Researcher: How does a nanobody grip a surface where aromatic and aliphatic side chains on strands lie among loops rich in acids and asparagines? It has to cover the greasy parts without leaving polar groups buried and unpaired. The target is a bacterial acetyltransferase-related protein.

Target sequence: MDRIILEIDANIALKQYIISDSEAIFKLIDNDRSHLSQHGDTTAQKYPTLESVRNSIVNPENTSRLRFGIWDRDVFVGTINITPNEDTLENPIAEVGYFLGEDYQGKGYIGKSLERLIQYAFSELNIQMVYATVARGNNRSANVFIRAGFRENNIPDDQRGFYLERN

Starting nanobody: QVQLVESGGGLVQAGGSLRLSCVVSGSILEGNILGWYRQAPGKQRELVAAILLGGRTKYVDSVKGRFTISKDNAKKTVYLQMNSLKPEDTADYFCNLIEVYRGNPQVWGQGTQVTVSS

Predicted starting complex, target first:
Amino acid sequence: MDRIILEIDANIALKQYIISDSEAIFKLIDNDRSHLSQHGDTTAQKYPTLESVRNSIVNPENTSRLRFGIWDRDVFVGTINITPNEDTLENPIAEVGYFLGEDYQGKGYIGKSLERLIQYAFSELNIQMVYATVARGNNRSANVFIRAGFRENNIPDDQRGFYLERN
Amino acid sequence: QVQLVESGGGLVQAGGSLRLSCVVSGSILEGNILGWYRQAPGKQRELVAAILLGGRTKYVDSVKGRFTISKDNAKKTVYLQMNSLKPEDTADYFCNLIEVYRGNPQVWGQGTQVTVSS
């Protein structure tokens, strides 16, 4: 089974998770647990051990989700994922999510990654709309989606909802 | 919990009009995809009309130009205005809400029967 790789530039690529990535993924999570938990995100809680990371790749809870490592050359800096909805009308919509290591904040990784992932979603996955949820206090993430052209919805939870339609 | 209650169905002559209403409780309309489906006897449930997150509407080809989906966010009500009704439109009509920001679970109403006599 071929690994999906979405090239951004000469140094940066999105690479679909494979089992050999587990150590790099765990290391980033383990080093940054406090940062990753700041806004109620459960990533640090989900992956307490290397084996939990490995198991999530071998036995994924949601087989429709595509999980990409963000790689700057050989350095794993974060994750971006997309989860298509199987049953939304005639054209699927998809949720996007990401996390980025604390030392890699403010360097444009997420903006570039999001742009590339959306291009892939709209052109290759035939997705009609992408959306994201952001914790109300997480202004950095909200600004990432706003700068990427997402519009904001009013939603009933204590979160902010963002969406982008395919033209 | 989110609940949907349809009303406005009934018996109508071909060429006539009906307006269906769907009152939503336990949520708001914003941030959700809203739709009307129908199911005729012996057939599978099919999409009739939907309002997407950006407000764009979709219709099945057989109702385009005759049916209009709309909503009133303050009243938490979704409408289906059905004009120029045909016997082929006879079905149970179901309101649907998709909770997009909660992973897209669907919520269904109980349905309201529309019967179009020739």

Modeller: Nothing here is measured; both the structures and the effects of changes are computer predictions. Numbering runs sequentially along each chain, not by an antibody scheme. Each mutant is made from, and compared with, the best design so far, the parent sequence.

Researcher: Binder Gly54, in CDR2, grazes target Tyr163 and Glu165. What does G54K do?

Modeller: It is expected to reduce affinity sharply. No reliable pose emerges, so I can only infer that this spot favors glycine's small size or backbone freedom.

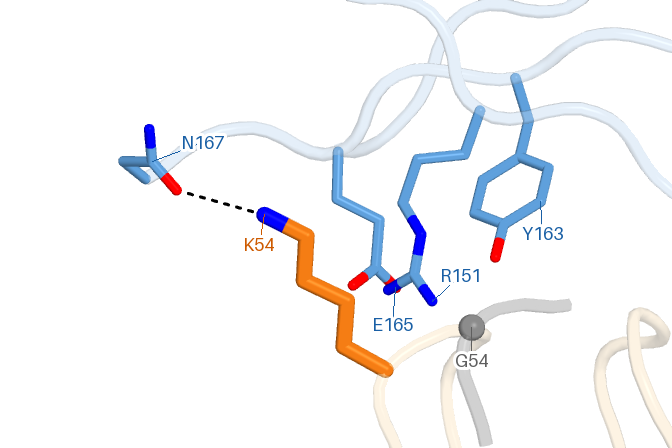
G54K near target Tyr163 and Glu165, with the old residue gray, the new one orange and target residues blue. Throughout, dashed lines are the polar contacts of just the one model drawn; a bond that most other predictions lack is treated as absent in the text.

Researcher: And Y101V? This CDR3 tyrosine lies against target Tyr131, Ala132, Asn153, Ile155, Gly161 and Phe162, and hydrogen-bonds to Asn153.

Modeller: The modelled interaction gets much weaker, with no dependable placement of the binder. Valine probably cannot fill the ring's space, and it has no hydroxyl to offer.

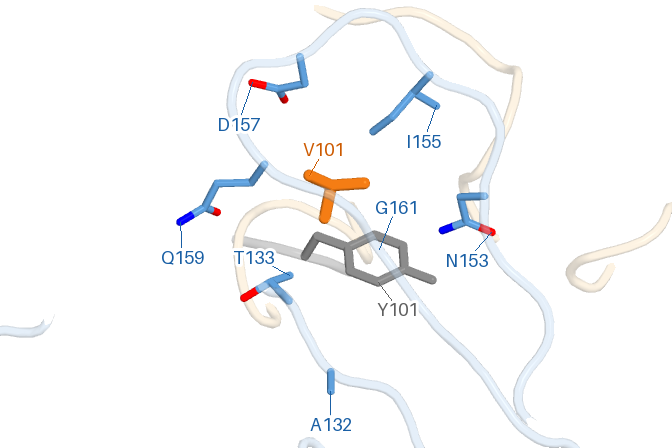
Y101V with target Thr133, Asn153 and Ile155.

Researcher: R102S replaces a CDR3 arginine that forms a salt bridge with target Asp157. What follows?

Modeller: This is expected to enhance affinity, and Ser102 joins the parent sequence. The serine makes no lasting contact. Binder Ile33 now meets target Leu89 and the Gly54 backbone bonds to target Glu165, while binder Val100 loses its backbone bond to target Tyr131. The benefit may come from this resettling.

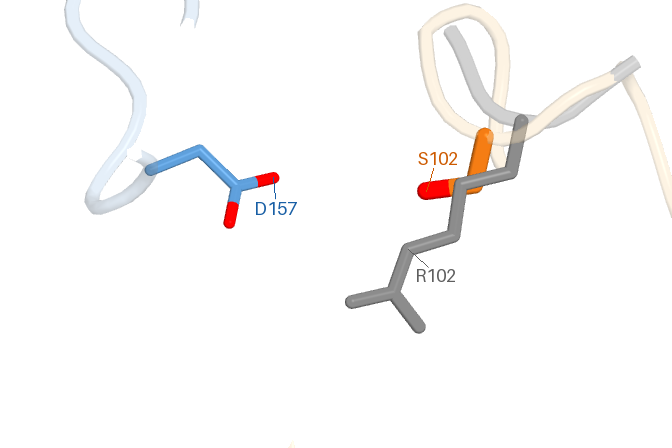
R102S beside target Asp157.

Researcher: In CDR2, Lys58 now hydrogen-bonds to target Gln128. What about K58S?

Modeller: The modelled interaction gets stronger, so Ser58 is carried forward too. It has no steady partner in this model, and the contacts do not explain the gain.

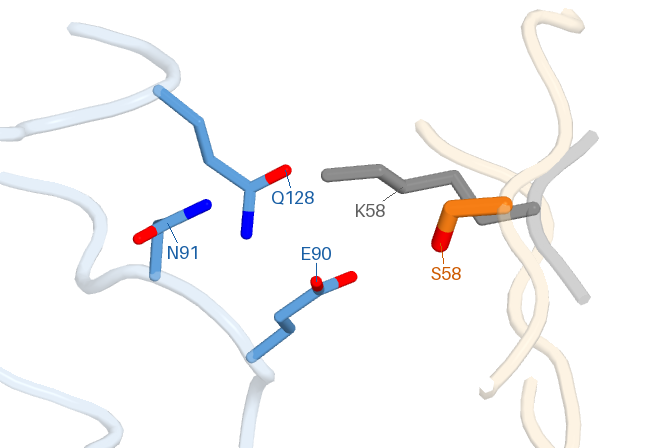
K58S with target Glu90, Asn91 and Gln128.

Researcher: Y101E puts an acid where the binder's ring touches target Tyr131, Thr133, Ile155 and their neighbours. How does it fare?

Modeller: Predicted affinity falls steeply, and the pose is uncertain. Stripping water from a carboxylate in this partly nonpolar pocket is likely to be costly.

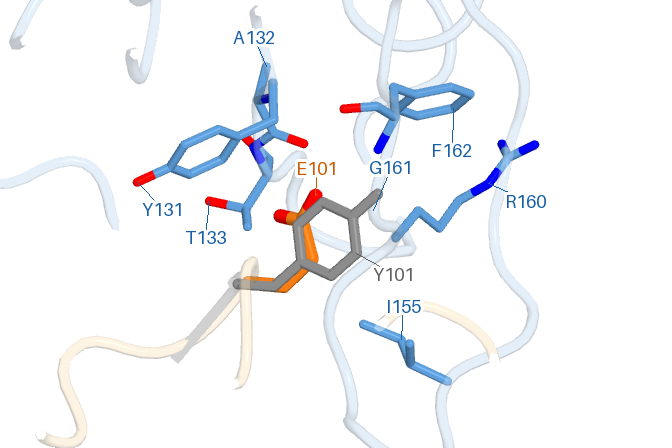
Y101E laid onto the parent's pose, with target Tyr131, Ile155 and Phe162.

Researcher: Take I28T, S58K and I98K together. Binder Ile28 touches target Pro156, binder Ser58 has no steady partner, and binder Ile98 touches target Leu89.

Modeller: That mutant's modelled interaction is far weaker, so none is kept. Thr28 loses contact, Lys58 only brushes target Asn91, and Lys98 forms a salt bridge with target Asp87. Undoing the helpful K58S may contribute, but the effects cannot be separated.

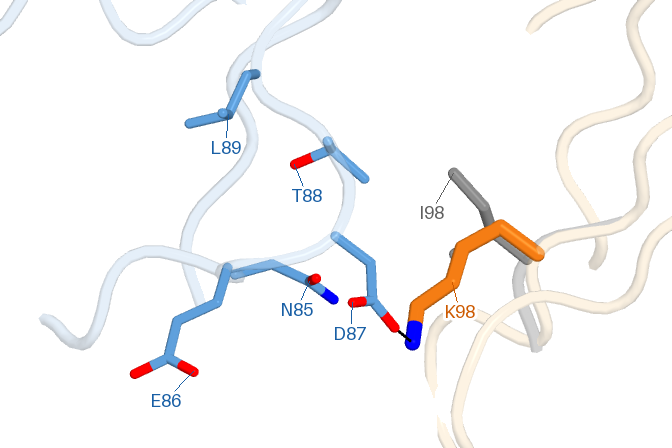
I98K with target Asp87, Thr88 and Leu89.

Researcher: What does Y101I do in the tyrosine's place among target Tyr131, Asn153, Ile155 and Phe162?

Modeller: It is expected to reduce affinity greatly, and gives no trustworthy pose. Hydrophobicity alone seems insufficient: a branched side chain lacks the ring's flat face and reach.

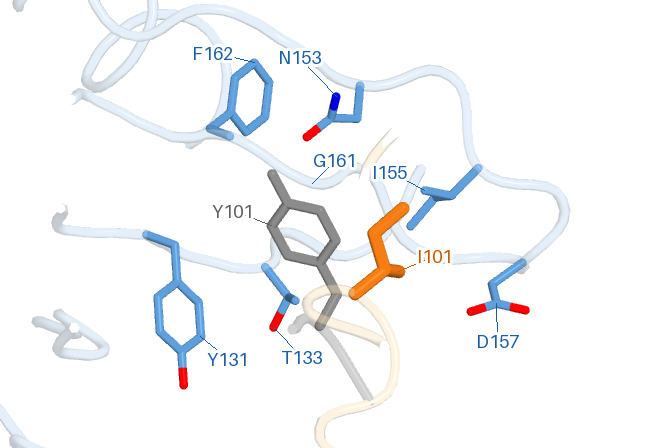
Y101I laid onto the parent's pose, with target Tyr131, Asn153 and Phe162.

Researcher: Consider G31V, L52I and V100L. In the binder, Gly31 skims target Asn153 and Ile155, Leu52 skims target Gln128 and Glu165, and Val100 rests on target Tyr131.

Modeller: Together they make the modelled interaction much weaker. No convincing complex forms. Added bulk or altered branching might crowd the interface, but no single change can be blamed.

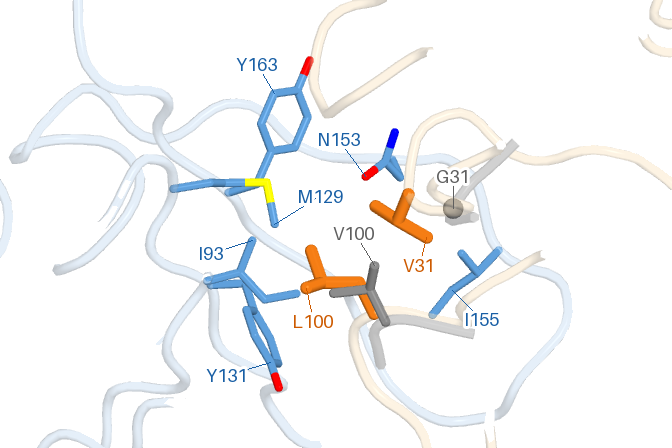
V100L and G31V laid onto the parent's pose, with target Tyr131, Asn153 and Ile155.

Researcher: What of L53F, Y59D and Y101F? Binder Leu53 sits on target Met129 and Tyr163, binder Tyr59 grazes target Glu90, and binder Tyr101 bonds to target Asn153 in its pocket.

Modeller: A large reduction in affinity is expected. Phe53 keeps the leucine's partners, Asp59 has none, and Phe101 fills the pocket without the hydrogen bond. Binder Glu30 also lets go of target Asn153 and Asn154. The missing hydroxyl may matter, though this mutant does not isolate it.

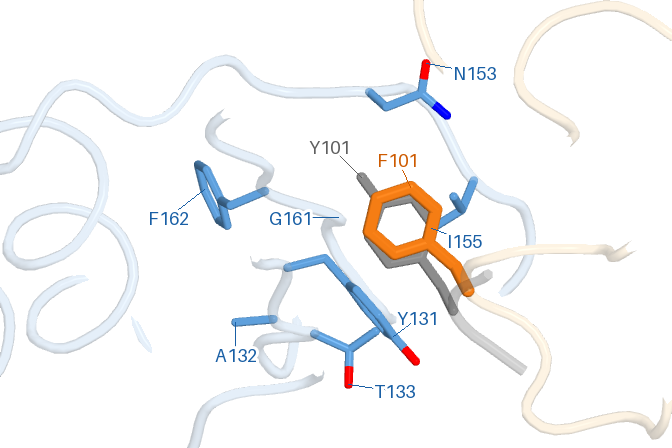
Y101F among target Tyr131, Asn153, Ile155 and Phe162.

Researcher: Ile33 in CDR1 lies against target Leu89 and Ile93. What happens with I33M?

Modeller: The modelled interaction weakens greatly. The binder adopts a different pose, with Met33 on target Ile155. Isoleucine's compact branch may support the earlier arrangement better than flexible methionine does.

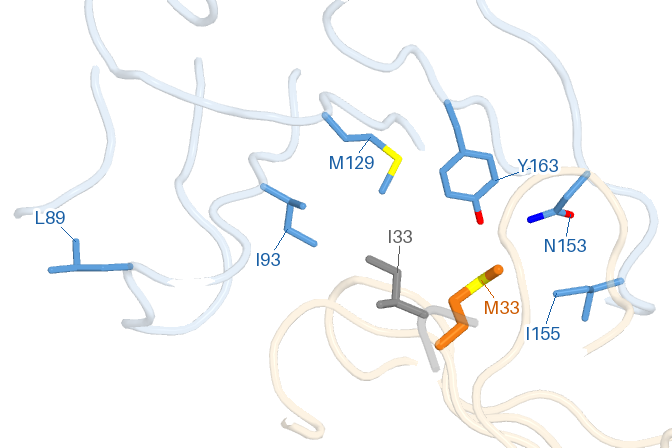
I33M with target Leu89, Ile93 and Ile155.

Researcher: And Y101D, replacing the ring that contacts target Tyr131, Ile155 and Phe162?

Modeller: Affinity is expected to drop heavily, and the binder finds no settled position. Aspartate probably combines too little reach with a charge that is hard to bury.

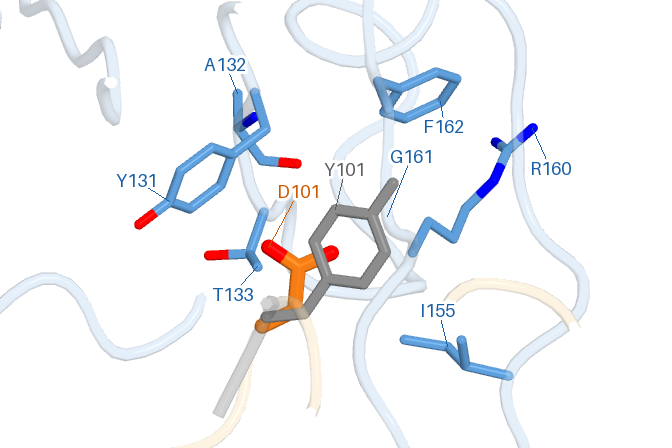
Y101D laid onto the parent's pose, with target Tyr131, Ile155 and Phe162.

Researcher: Suppose I28T and I98K come with S102R. The binder's isoleucines touch target Pro156 and Leu89 respectively, while its Ser102 has no stable contact.

Modeller: The combination is expected to enhance affinity and becomes the parent sequence. Thr28 stays on target Pro156, Lys98 lies along target Asp87 and Thr88, and Arg102 regains the salt bridge to target Asp157. Positive charges plausibly suit these acidic loops. The earlier mutant with I28T and I98K differs at both 58 and 102, so context matters and no one change earns the credit.

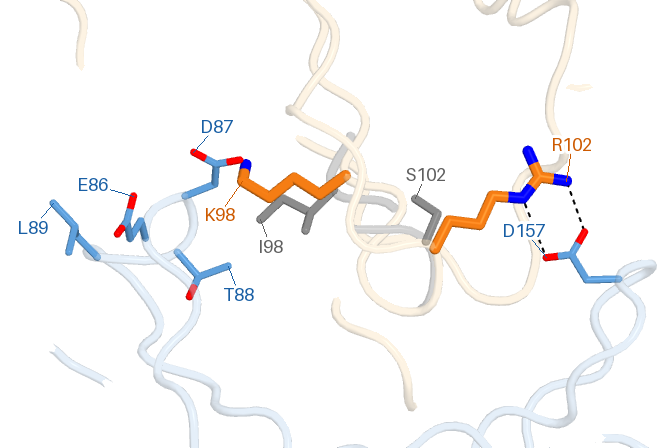
I98K and S102R with target Asp87, Thr88 and Asp157.

Researcher: Ala50 in CDR2 only just reaches target Asn91. What does A50S give?

Modeller: A weaker modelled interaction, so alanine stays. Ser50 does hydrogen-bond to Asn91, but perhaps that fails to repay the cost of removing water from the hydroxyl.

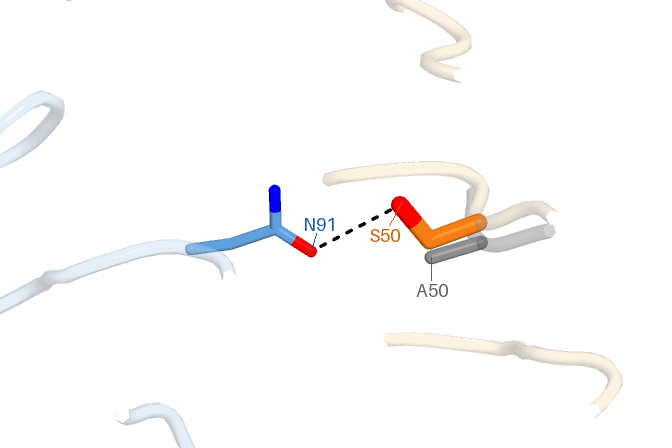
A50S beside target Asn91.

Researcher: How about T28V, G54I and R102N? Binder Thr28 touches target Pro156, binder Gly54 brushes target Met129, Tyr163 and Glu165, and binder Arg102 pairs with target Asp157.

Modeller: These are expected to reduce affinity substantially. Val28 keeps its contact, Ile54 presses on Tyr163 and Glu165, Asn102 loses the salt bridge, and the pose shifts. Given G54K, I suspect position 54, though the other changes may contribute.

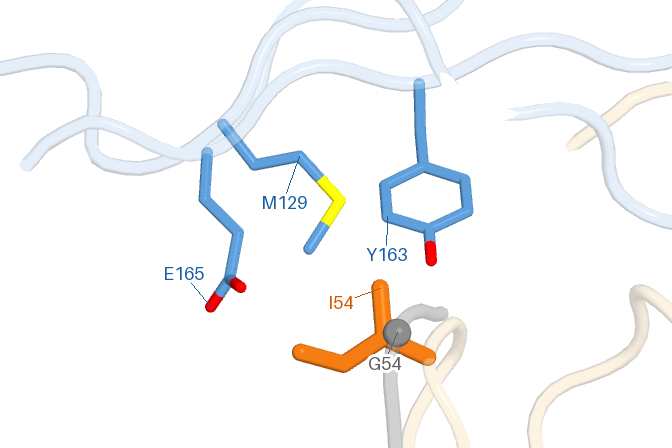
G54I with target Met129, Tyr163 and Glu165.

Researcher: What does G54L do alone, where the glycine lightly meets target Met129, Tyr163 and Glu165?

Modeller: The modelled interaction becomes far weaker. Leucine contacts those same residues, but the binder shifts, separating its Glu30 from target Asn154 and its Leu47 from target Glu90. Local packing apparently comes at the expense of the wider fit.

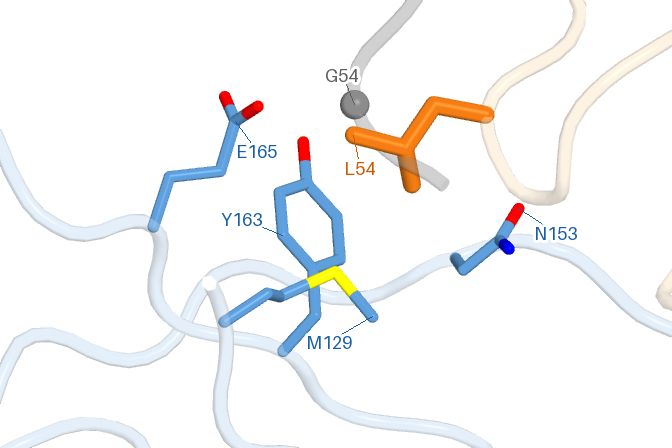
G54L with target Met129, Tyr163 and Glu165.

Researcher: Binder Leu53 covers target Met129, Tyr131 and Tyr163, and its backbone bonds to target Asn153. What about L53G?

Modeller: It cuts predicted affinity sharply. Gly53 scarcely reaches target Glu165, the pose moves, and CDR1 loses contacts with target Pro156 and Asn154. The leucine likely anchors CDR2 on this hydrophobic patch.

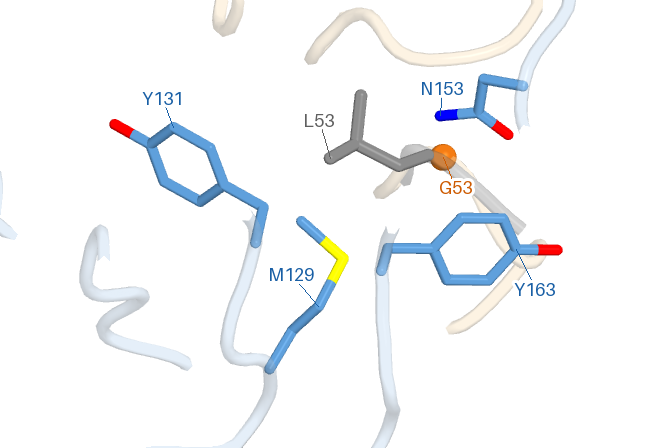
L53G with target Met129, Tyr131 and Tyr163.

Researcher: T28Y puts a ring where the binder's threonine meets target Pro156. What is the effect?

Modeller: Expected affinity is essentially unchanged, and the parent sequence keeps Thr28. Tyr28 spreads over target Ile155, Pro156 and Asp157 and hydrogen-bonds to Asp157, while binder Glu30 loses its bond to the target's Asn154 backbone. Gain and loss may cancel.

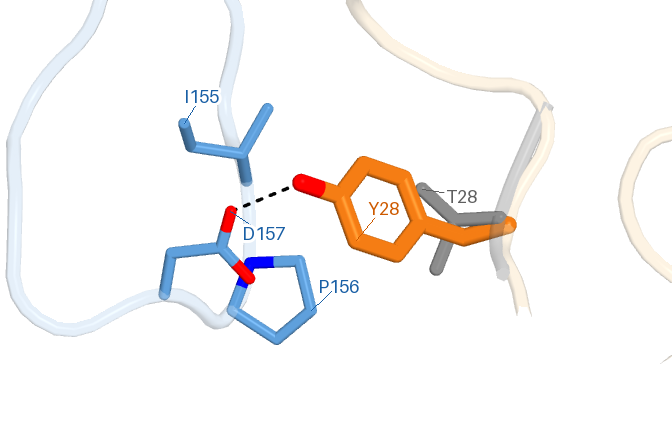
T28Y with target Ile155, Pro156 and Asp157.

Researcher: And G54S, at the glycine bordering target Met129, Tyr163 and Glu165?

Modeller: The modelled interaction gets much weaker. Ser54 touches Tyr163 and hydrogen-bonds to Glu165, but binder Thr28, Leu52 and Leu53 part from target Pro156, Asn91 and Tyr131 respectively. Even a small side chain seems to disturb the fit.

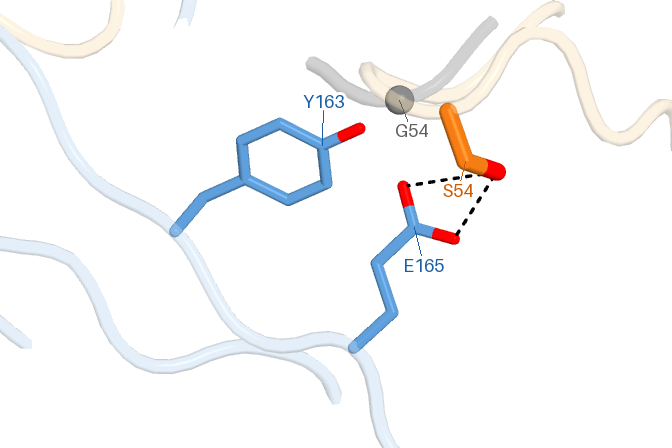
G54S with target Tyr163 and Glu165.

Researcher: Which design comes out best overall?

Modeller: The one carrying I28T, K58S and I98K, with Arg102 restored. Its modelled interaction is far stronger than the starting nanobody's, and its interface is predicted with confidence.

Final sequence: QVQLVESGGGLVQAGGSLRLSCVVSGSTLEGNILGWYRQAPGKQRELVAAILLGGRTSYVDSVKGRFTISKDNAKKTVYLQMNSLKPEDTADYFCNLKEVYRGNPQVWGQGTQVTVSS

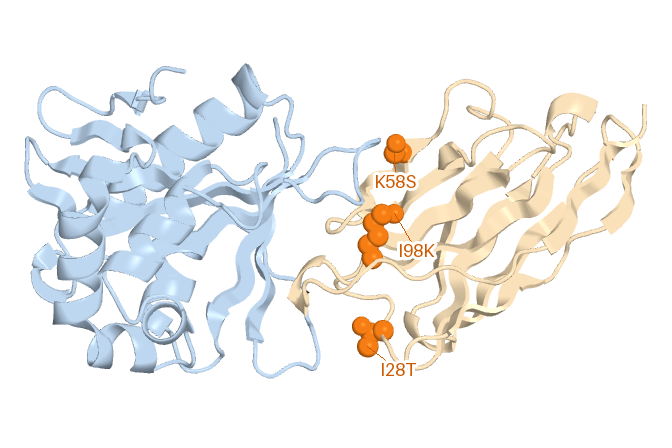
The whole final complex, with the target pale blue, the binder pale orange and side chains that differ from the start as orange spheres.

Researcher: So what does this target want from a binder?

Modeller: The predictions favor hydrophobic anchors on the strands. Binder Tyr101 supplies a ring among target Tyr131, Ile155 and Phe162 and a hydrogen bond to target Asn153, while binder Leu53 covers target Met129 and Tyr163. They also favor glycine at binder position 54, isoleucine at 33, alanine at 50 and serine over lysine at 58. Position 28 accepts threonine or tyrosine.

Binder Lys98 and Arg102 face target Asp87 and Asp157, but they are supported only in combination, since serine at 102 is preferred in the starting background. Avoid aliphatic or acidic replacements at 101, stripping the side chain from 53, or adding one at 54. In these models, a new hydrogen bond or closer packing at one position is no guarantee of a stronger interaction overall.